# Designing a minibinder against FdhD

The target is the formate dehydrogenase family accessory protein FdhD from Burkholderiales.

Target sequence: MRATGGIHAAAWCDRDGAVLEVSEDVGRHNALDKLIGRLARRRADLRAGFVFLSSRASYELVRKAARVGIPMIATISAPTSLAIDVAREARVRLLGFCRNDGFVEYVSPDALPLPEPTRAQPHALTAR

Starting binder sequence: QSEFLKAFAKAAKKILEVLEKQGNLPPFIPALFDGDSNEDEEDEFDRFIIQVFRELLEEDKEKKQ

The two are predicted to dock like this:
């Protein structure tokens, strides 16, 4: 609709939480692809940082990150239930920010599966 | 590892500090954290986050000079 509608971003952050690189695109998949491409061109150590997304994490974004060896994805918005499932199977750490001045570790690859087998609200689980 | 959890906490704190300085922290932010937000609220928040990313990235470039 709008030619320059919503803009999305994928940021690369280091172990101190500094934002080192940001890729922007009208497509959230393209934003992540651009970031991954930049990291690959400079042969970045993907274990030395994490990806911080400006938007909600979808299963497709998580699968893409997992495929290239990105060990951790962080967002502010809650991820989709399918993204949680994919991150768990791919052992990608998935973090979100919560309203109680903390964060939620939706997937911790060092630990067992999520505390609840169907954490997503029943409405969110009806898909598929 | 705990190093990544600490890094995320630092990044999240920086984002909150920038949002508070902007003085327009929307009251629907808690709904975003609980997954109760709608598409319009998510798009608006996405724009705030992108602006924060740009500011943090610019700050780091100035330090590298």
């Amino acid at each position: 609709m709008r030619a320059t509608g919503g803009i999305h971003a994928a940021a690369w952050c280091d172990r101190d939480g500094a934002v080192l690189e940001v890729s922007e695109d009208v497509g959230r998949h393209n934003a992540l692809d651009k970031l991954i491409g930049r990291l690959a061109r400079r042969r970045a150590d993907l274990r030395a940082g994490f990806v911080f997304l400006s938007s909600r994490a979808s299963y497709e974004l998580v699968r893409k990150a997992a495929r290239v060896g990105i060990p951790m994805i962080a967002t502010i918005s809650a991820p989709t239930s399918l993204a949680i499932d994919v991150a768990r199977e791919a052992r990608v750490r998935l973090l979100g920010f919560c309203r109680n001045d903390g964060f939620v570790e939706y997937v911790s690859p060092d630990a067992l599966p999520l505390p609840e087998p169907t954490r997503a609200q029943p409405h969110a689980l009806t898909a598929r | 590892q705990s190093e990544f959890l600490k890094a995320f906490a630092k990044a999240a704190k920086k984002i909150l500090e920038v949002l508070e300085k902007q003085g327009n922290l929307p009251p629907f932010i808690p709904a975003l954290f609980d997954g109760d937000s709608n598409e319009d609220e998510e798009d608006e928040f996405d724009r705030f986050i992108i602006q924060v990313f740009r500011e943090l990235l610019e700050e780091d470039k100035e330090k590298k000079q």

All structures here are computer models, and every effect on binding is predicted from their interfaces rather than measured.

1. What does Phe33Tyr + Leu57Phe do to the starting binder, our first template? Phe33, in helix 2, rests on target Ile76, Phe97, Cys98 and Arg99; Leu57, in helix 3, on target Leu20 and Val22. The variant is predicted to bind worse. It cannot be placed reliably, so we can only suspect that the added hydroxyl or the new ring fits poorly.

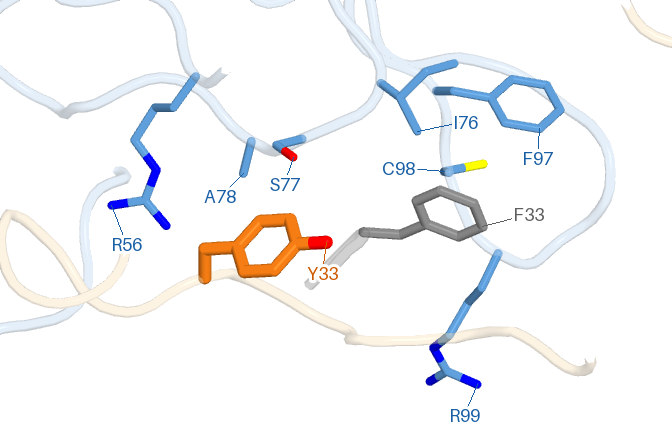
Phe33Tyr near target Ile76, Phe97 and Arg99, with the designs superimposed, the old side chain gray, the new one orange and target residues blue. Only one of the repeated predictions is pictured each time, with dashes for its possible hydrogen bonds; the text goes by what most predictions agree on, which may be fewer bonds.

2. How does Phe53Trp + Asp60Trp fare? In helix 3, Phe53 sits among target Ala9, Ala11, Val22, Phe52, Leu53 and Ser54, while Asp60 grazes target residues 18 to 20. The predicted effect is negative. No dependable pose emerges; tryptophan may be too large for the site that phenylalanine fills.

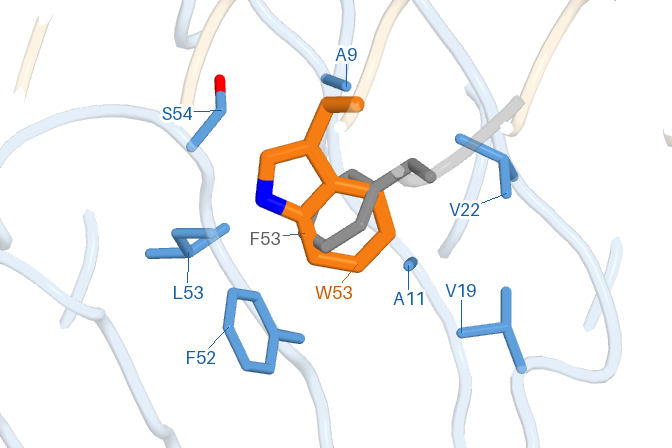
Phe53Trp near target Ala9, Val22 and Phe52.

3. What about Phe8Gln + Phe53Met? Phe8, in helix 1, lies against target Phe52, Ala74, Leu95, Gly96, Phe97 and Phe103, and Phe53 occupies the site just described. This pair is inferior by the score. Its placement is uncertain, but trading two rings for a polar and a flexible side chain probably weakens hydrophobic packing.

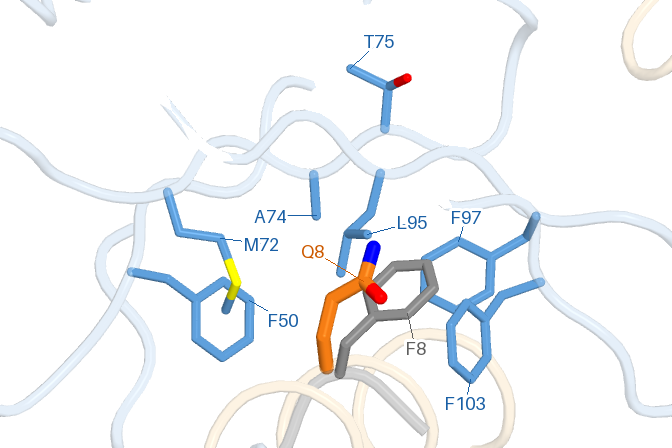
Phe8Gln near target Ala74, Leu95 and Phe103.

4. Where does Phe8Tyr + Leu57Lys lead? Phe8 is in its hydrophobic pocket, and Leu57 covers target Leu20 and Val22. The variant is predicted to bind better and becomes the template. Tyr8 keeps much of the packing and hydrogen-bonds to the backbone of target Thr75, which may explain the gain. Lys57 touches target Glu21 and Val22, though it also nears the like charge of target Arg38.

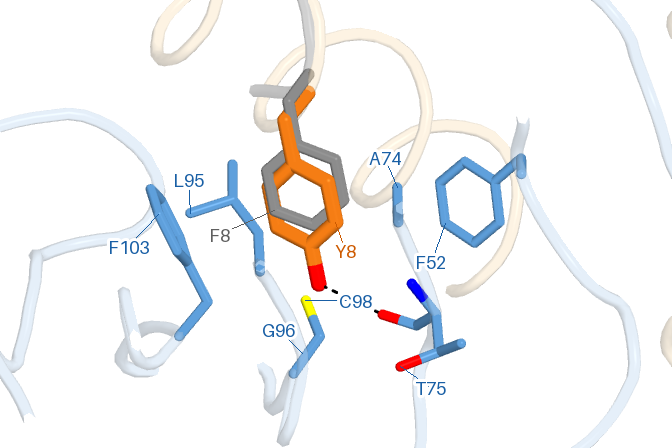
Phe8Tyr near target Phe52, Thr75 and Leu95.

5. What follows from Phe4Asn + Phe53Ile? Phe4, in helix 1, contacts target Arg15, Gly49, Phe50, Pro71 and Met72, and Phe53 still lies by target Val22 and Phe52. The result is a large predicted loss. There is no trustworthy pose, but small, polar asparagine and branched isoleucine may be poor substitutes for broad, nonpolar rings.

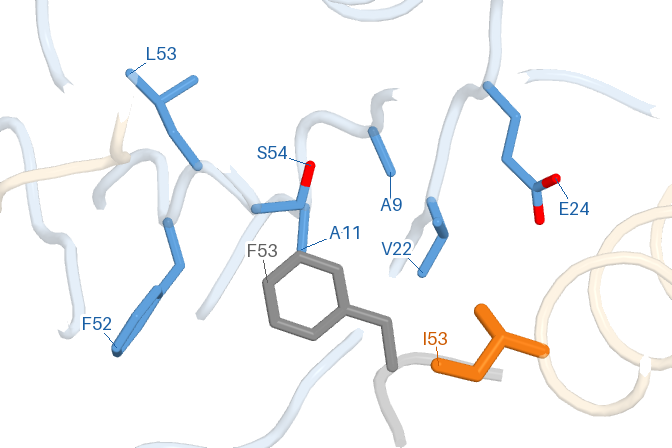
Phe53Ile near target Ala11, Val22 and Phe52, with the designs superimposed.

6. How does the binder respond to Asp34Glu + Leu56Ile? Asp34, in helix 2, has no lasting target contact in this template; Leu56, in helix 3, leans on target Val19. The pair is predicted to diminish binding. Glu34 finds no partner and Ile56 still meets Val19, so the contacts leave the loss unexplained.

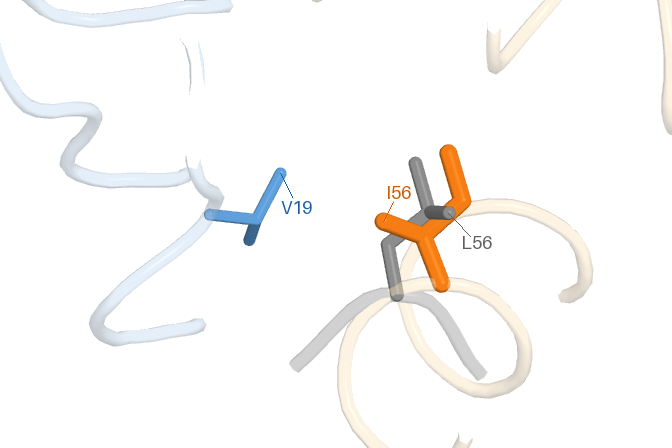
Leu56Ile beside target Val19.

7. What happens with Phe4Leu + Asp46Glu? Phe4 spans the target patch from Arg15 to Met72, while Asp46, in helix 3, now touches only target Ser55. This is a predicted gain, and both replacements enter the template. Leu4 keeps nonpolar contact with target Gly49, Pro71 and Met72. Glu46 hydrogen-bonds to target His8 and Ser54, as Asp46 did in the starting model. Its longer reach may secure those bonds, although either replacement could be responsible.

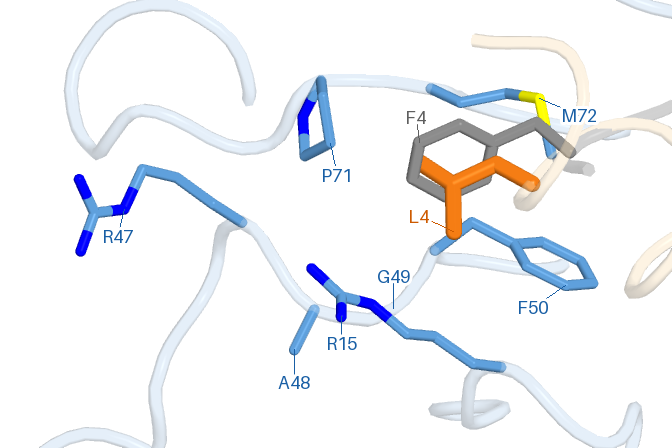
Phe4Leu near target Gly49, Pro71 and Met72.

8. How does Glu46His + Arg54Tyr compare? Glu46 bonds to target His8 and Ser54, and Arg54, also in helix 3, forms a salt bridge with target Glu24. The variant is predicted to bind worse. His46 bonds to target Ser77 instead, and Tyr54 packs against target Val22 and hydrogen-bonds to Glu24. These neutral interactions seem not to repay the charged ones given up.

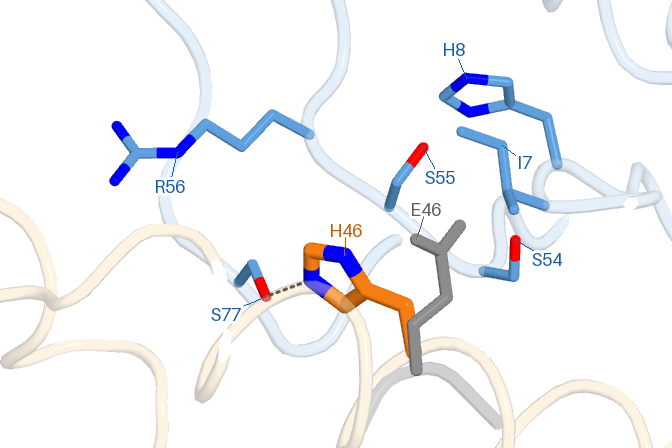
Glu46His near target His8, Ser54 and Ser77.

9. What comes of Glu3Ser + Ala7Ser in helix 1? Glu3 makes a salt bridge with target Arg15, and Ala7 nestles against target Arg15 and Phe50. The predicted effect is negative. Both serines hydrogen-bond to Arg15, Ser7 through that residue's backbone. Yet serine favors helices less than either old residue, and a hydroxyl beside Phe50 may be costly to bury.

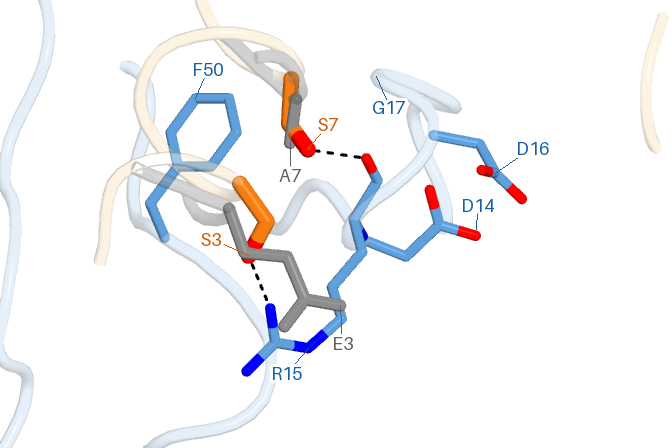
Glu3Ser and Ala7Ser near target Arg15 and Phe50.

10. What would you expect of Lys10Arg + Glu46Gln? Lys10, in helix 1, only brushes target Asp16 and Gly17, while Glu46 holds target His8 and Ser54. The variant is far inferior by the score. Arg10 bonds to the backbone of target Arg15. Gln46 keeps a bond to His8 and adds one to the target's Ile7 backbone, but loses the Ser54 bond. The missing negative charge may matter more than the added bonds.

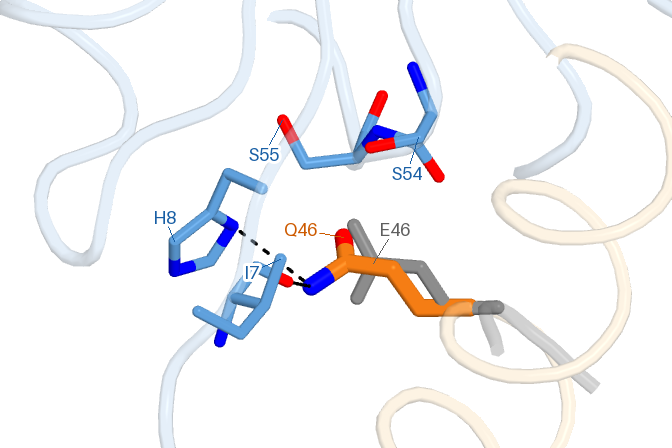
Glu46Gln near target Ile7, His8 and Ser54.

11. What is the effect of Ile15Tyr + Leu56Trp? Ile15, in helix 1, touches target Phe52 and Phe97, and Leu56 touches target Val19. The pair is predicted to diminish binding sharply. Without a reliable pose the cause is uncertain, but two bulky rings could crowd surfaces suited to smaller side chains.

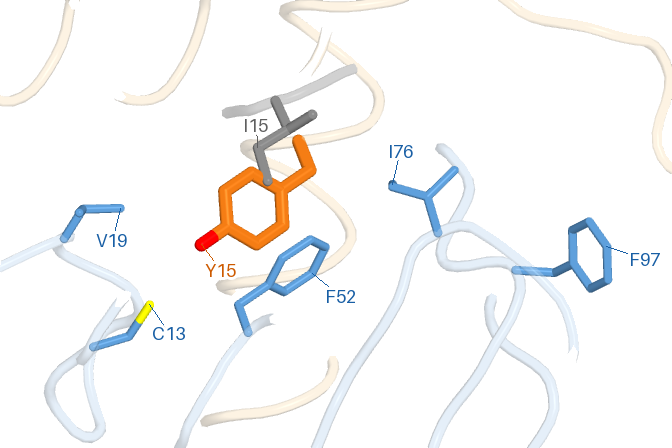
Ile15Tyr near target Phe52 and Phe97.

12. How does Leu5Phe + Glu42Met turn out? Leu5, in helix 1, lies on target Arg93, Leu95 and Phe103; Glu42, in helix 3, skims target Arg56. The variant is predicted to bind much worse. It adopts a different pose, in which Phe5 retains only Phe103 and Met42 has no steady partner. The ring may not fit leucine's place, or the acid near Arg56 may have helped orient the binder.

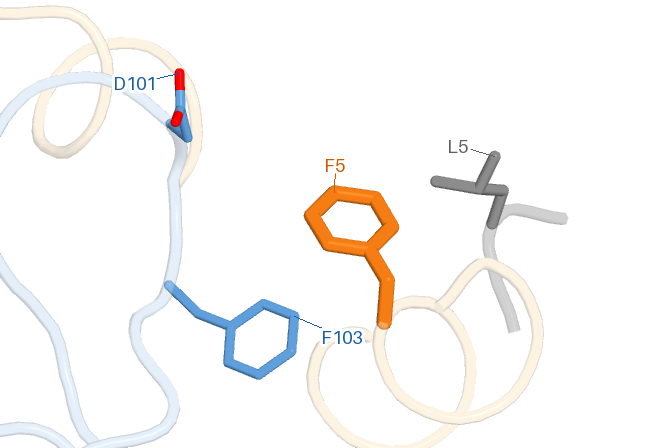
Leu5Phe near target Asp101 and Phe103, with the designs superimposed.

13. What does Ala11Phe + Ala12Asn bring? These helix 1 alanines touch target Gly17 and Phe97, respectively. The outcome is a predicted loss. Phe11 reaches target Cys13, Val19, Phe50 and Phe52, and Asn12 bonds to the backbone of target Cys98. However, binder Ile15, Phe53 and Lys57 each lose a contact, suggesting that the added bulk displaces existing packing.

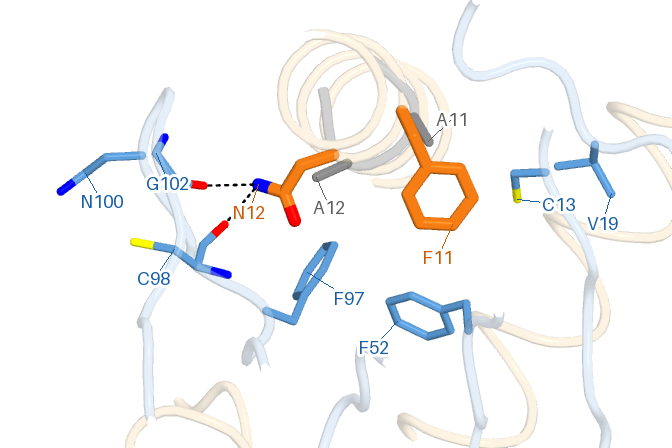
Ala11Phe and Ala12Asn near target Phe52, Phe97 and Cys98.

14. And Ala7Ile + Tyr8Asn? Ala7 abuts target Arg15 and Phe50, while Tyr8 lies among target Phe50, Phe52, Ala74, Leu95 and Phe103. The predicted effect is strongly negative. No convincing pose is found. Asparagine probably leaves the aromatic pocket underfilled, and isoleucine may add crowding next door.

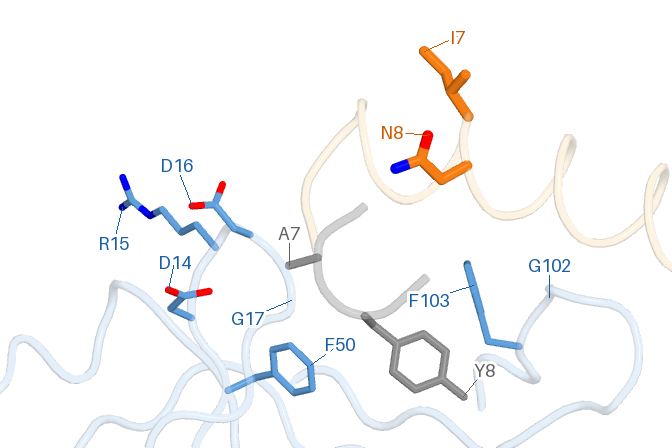
Ala7Ile and Tyr8Asn near target Arg15, Phe50 and Phe103, with the designs superimposed.

15. What results from Ala11Gly + Glu46Lys? Ala11 meets target Gly17, and Glu46 bonds to target His8 and Ser54. This variant is predicted to bind far worse. Its position is unresolved, but glycine can loosen a helix, and lysine cannot accept hydrogen bonds as glutamate does.

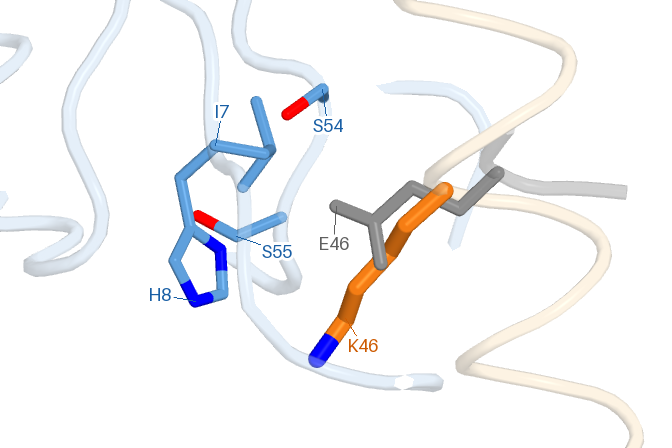
Glu46Lys near target His8 and Ser54.

16. How about Ala7Ile + Pro26Trp? Ala7 sits against target Arg15 and Phe50, whereas Pro26, in a loop, has no regular target contact. The predicted loss is large. Ile7 keeps both neighbors and Trp26 finds none, while binder Glu3 loses its salt bridge and Leu4 its contact with target Gly49. Crowding at position 7 would fit trial 14 too, though removing proline could also alter the loop.

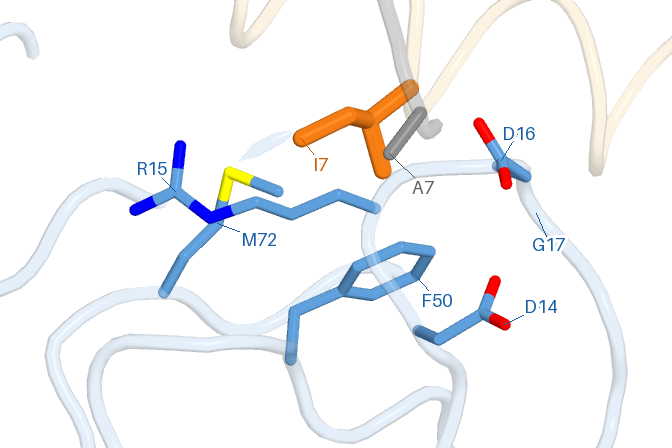
Ala7Ile near target Arg15 and Phe50.

17. What does Pro27Glu + Asp34Glu do? The backbone of loop residue Pro27 hydrogen-bonds to target Arg99, and Asp34 lightly touches target Ala78. Predicted binding is about unchanged, and the template stays. Neither glutamate makes a steady contact, so the loop's bond seems dispensable. The result also hints that Leu56Ile was the costlier replacement in trial 6.

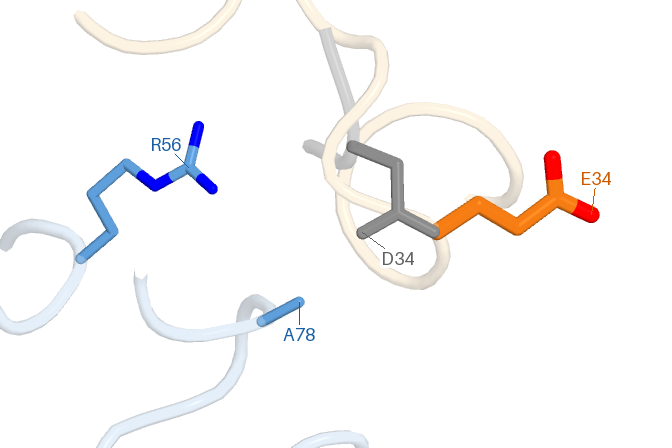
Asp34Glu near target Arg56 and Ala78.

18. What do you make of Glu3Val + Ile29Leu? Glu3 packs against target Arg15 and pairs with its charge; Ile29, in helix 2, touches target Phe97. The pair is predicted to boost binding and becomes the template. Val3 keeps the packing without the salt bridge, and Leu29 has no steady contact. Meanwhile, binder Tyr8 gains contact with target Gly96 and a bond to the target's Phe97 backbone, and binder Ala9 meets target Phe103. Helix 1 may settle more snugly, though the credit cannot be divided.

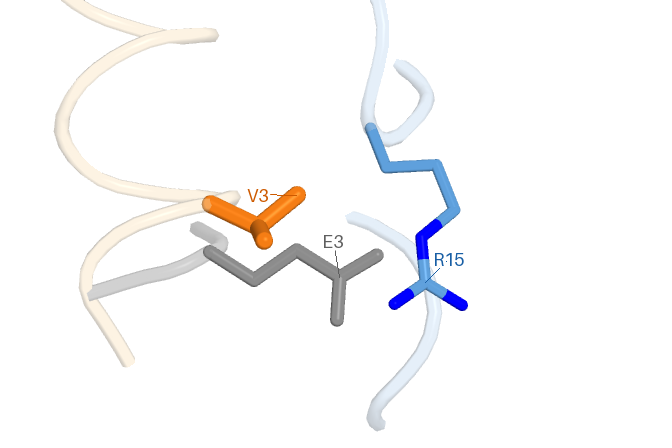
Glu3Val beside target Arg15.

The best design carries Glu3Val + Phe4Leu + Phe8Tyr + Ile29Leu + Asp46Glu + Leu57Lys. It is predicted to bind far better than the starting binder, with a confidently modelled interface.

Final binder sequence: QSVLLKAYAKAAKKILEVLEKQGNLPPFLPALFDGDSNEDEEDEFERFIIQVFRELKEEDKEKKQ

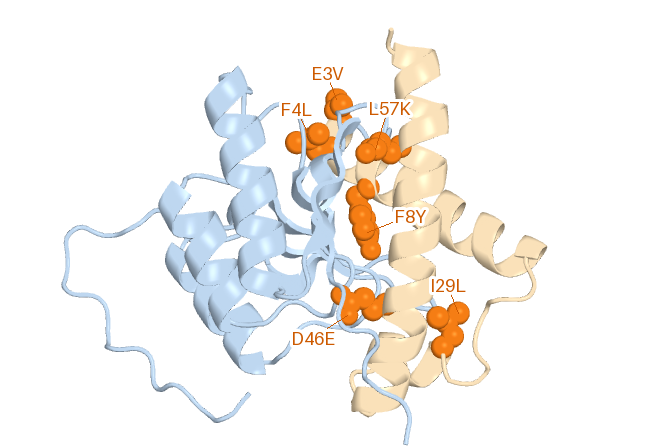
The whole final complex, with the target pale blue, the binder pale orange and side chains that differ from the start as orange spheres.

Because the replacements came in pairs, the lessons for single positions are inferences. The predictions favor two aromatic anchors on the binder: tyrosine at 8, packed among target Phe52, Ala74 and Leu95 and bonded to nearby backbone, and phenylalanine at 53, by target Val22 and Phe52. They favor glutamate at 46 for target His8 and Ser54, with Arg54 facing target Glu24. Around these, they favor nonpolar support from binder Leu4, Leu5, Ile15, Phe33 and Leu56, and small alanines at 7, 11 and 12. The binder's salt bridge to target Arg15 appears expendable. The predictions argue against small polar residues at the anchors, losing the acid at 46, and adding bulk where the helices already lie close to the target, even when it brings new contacts.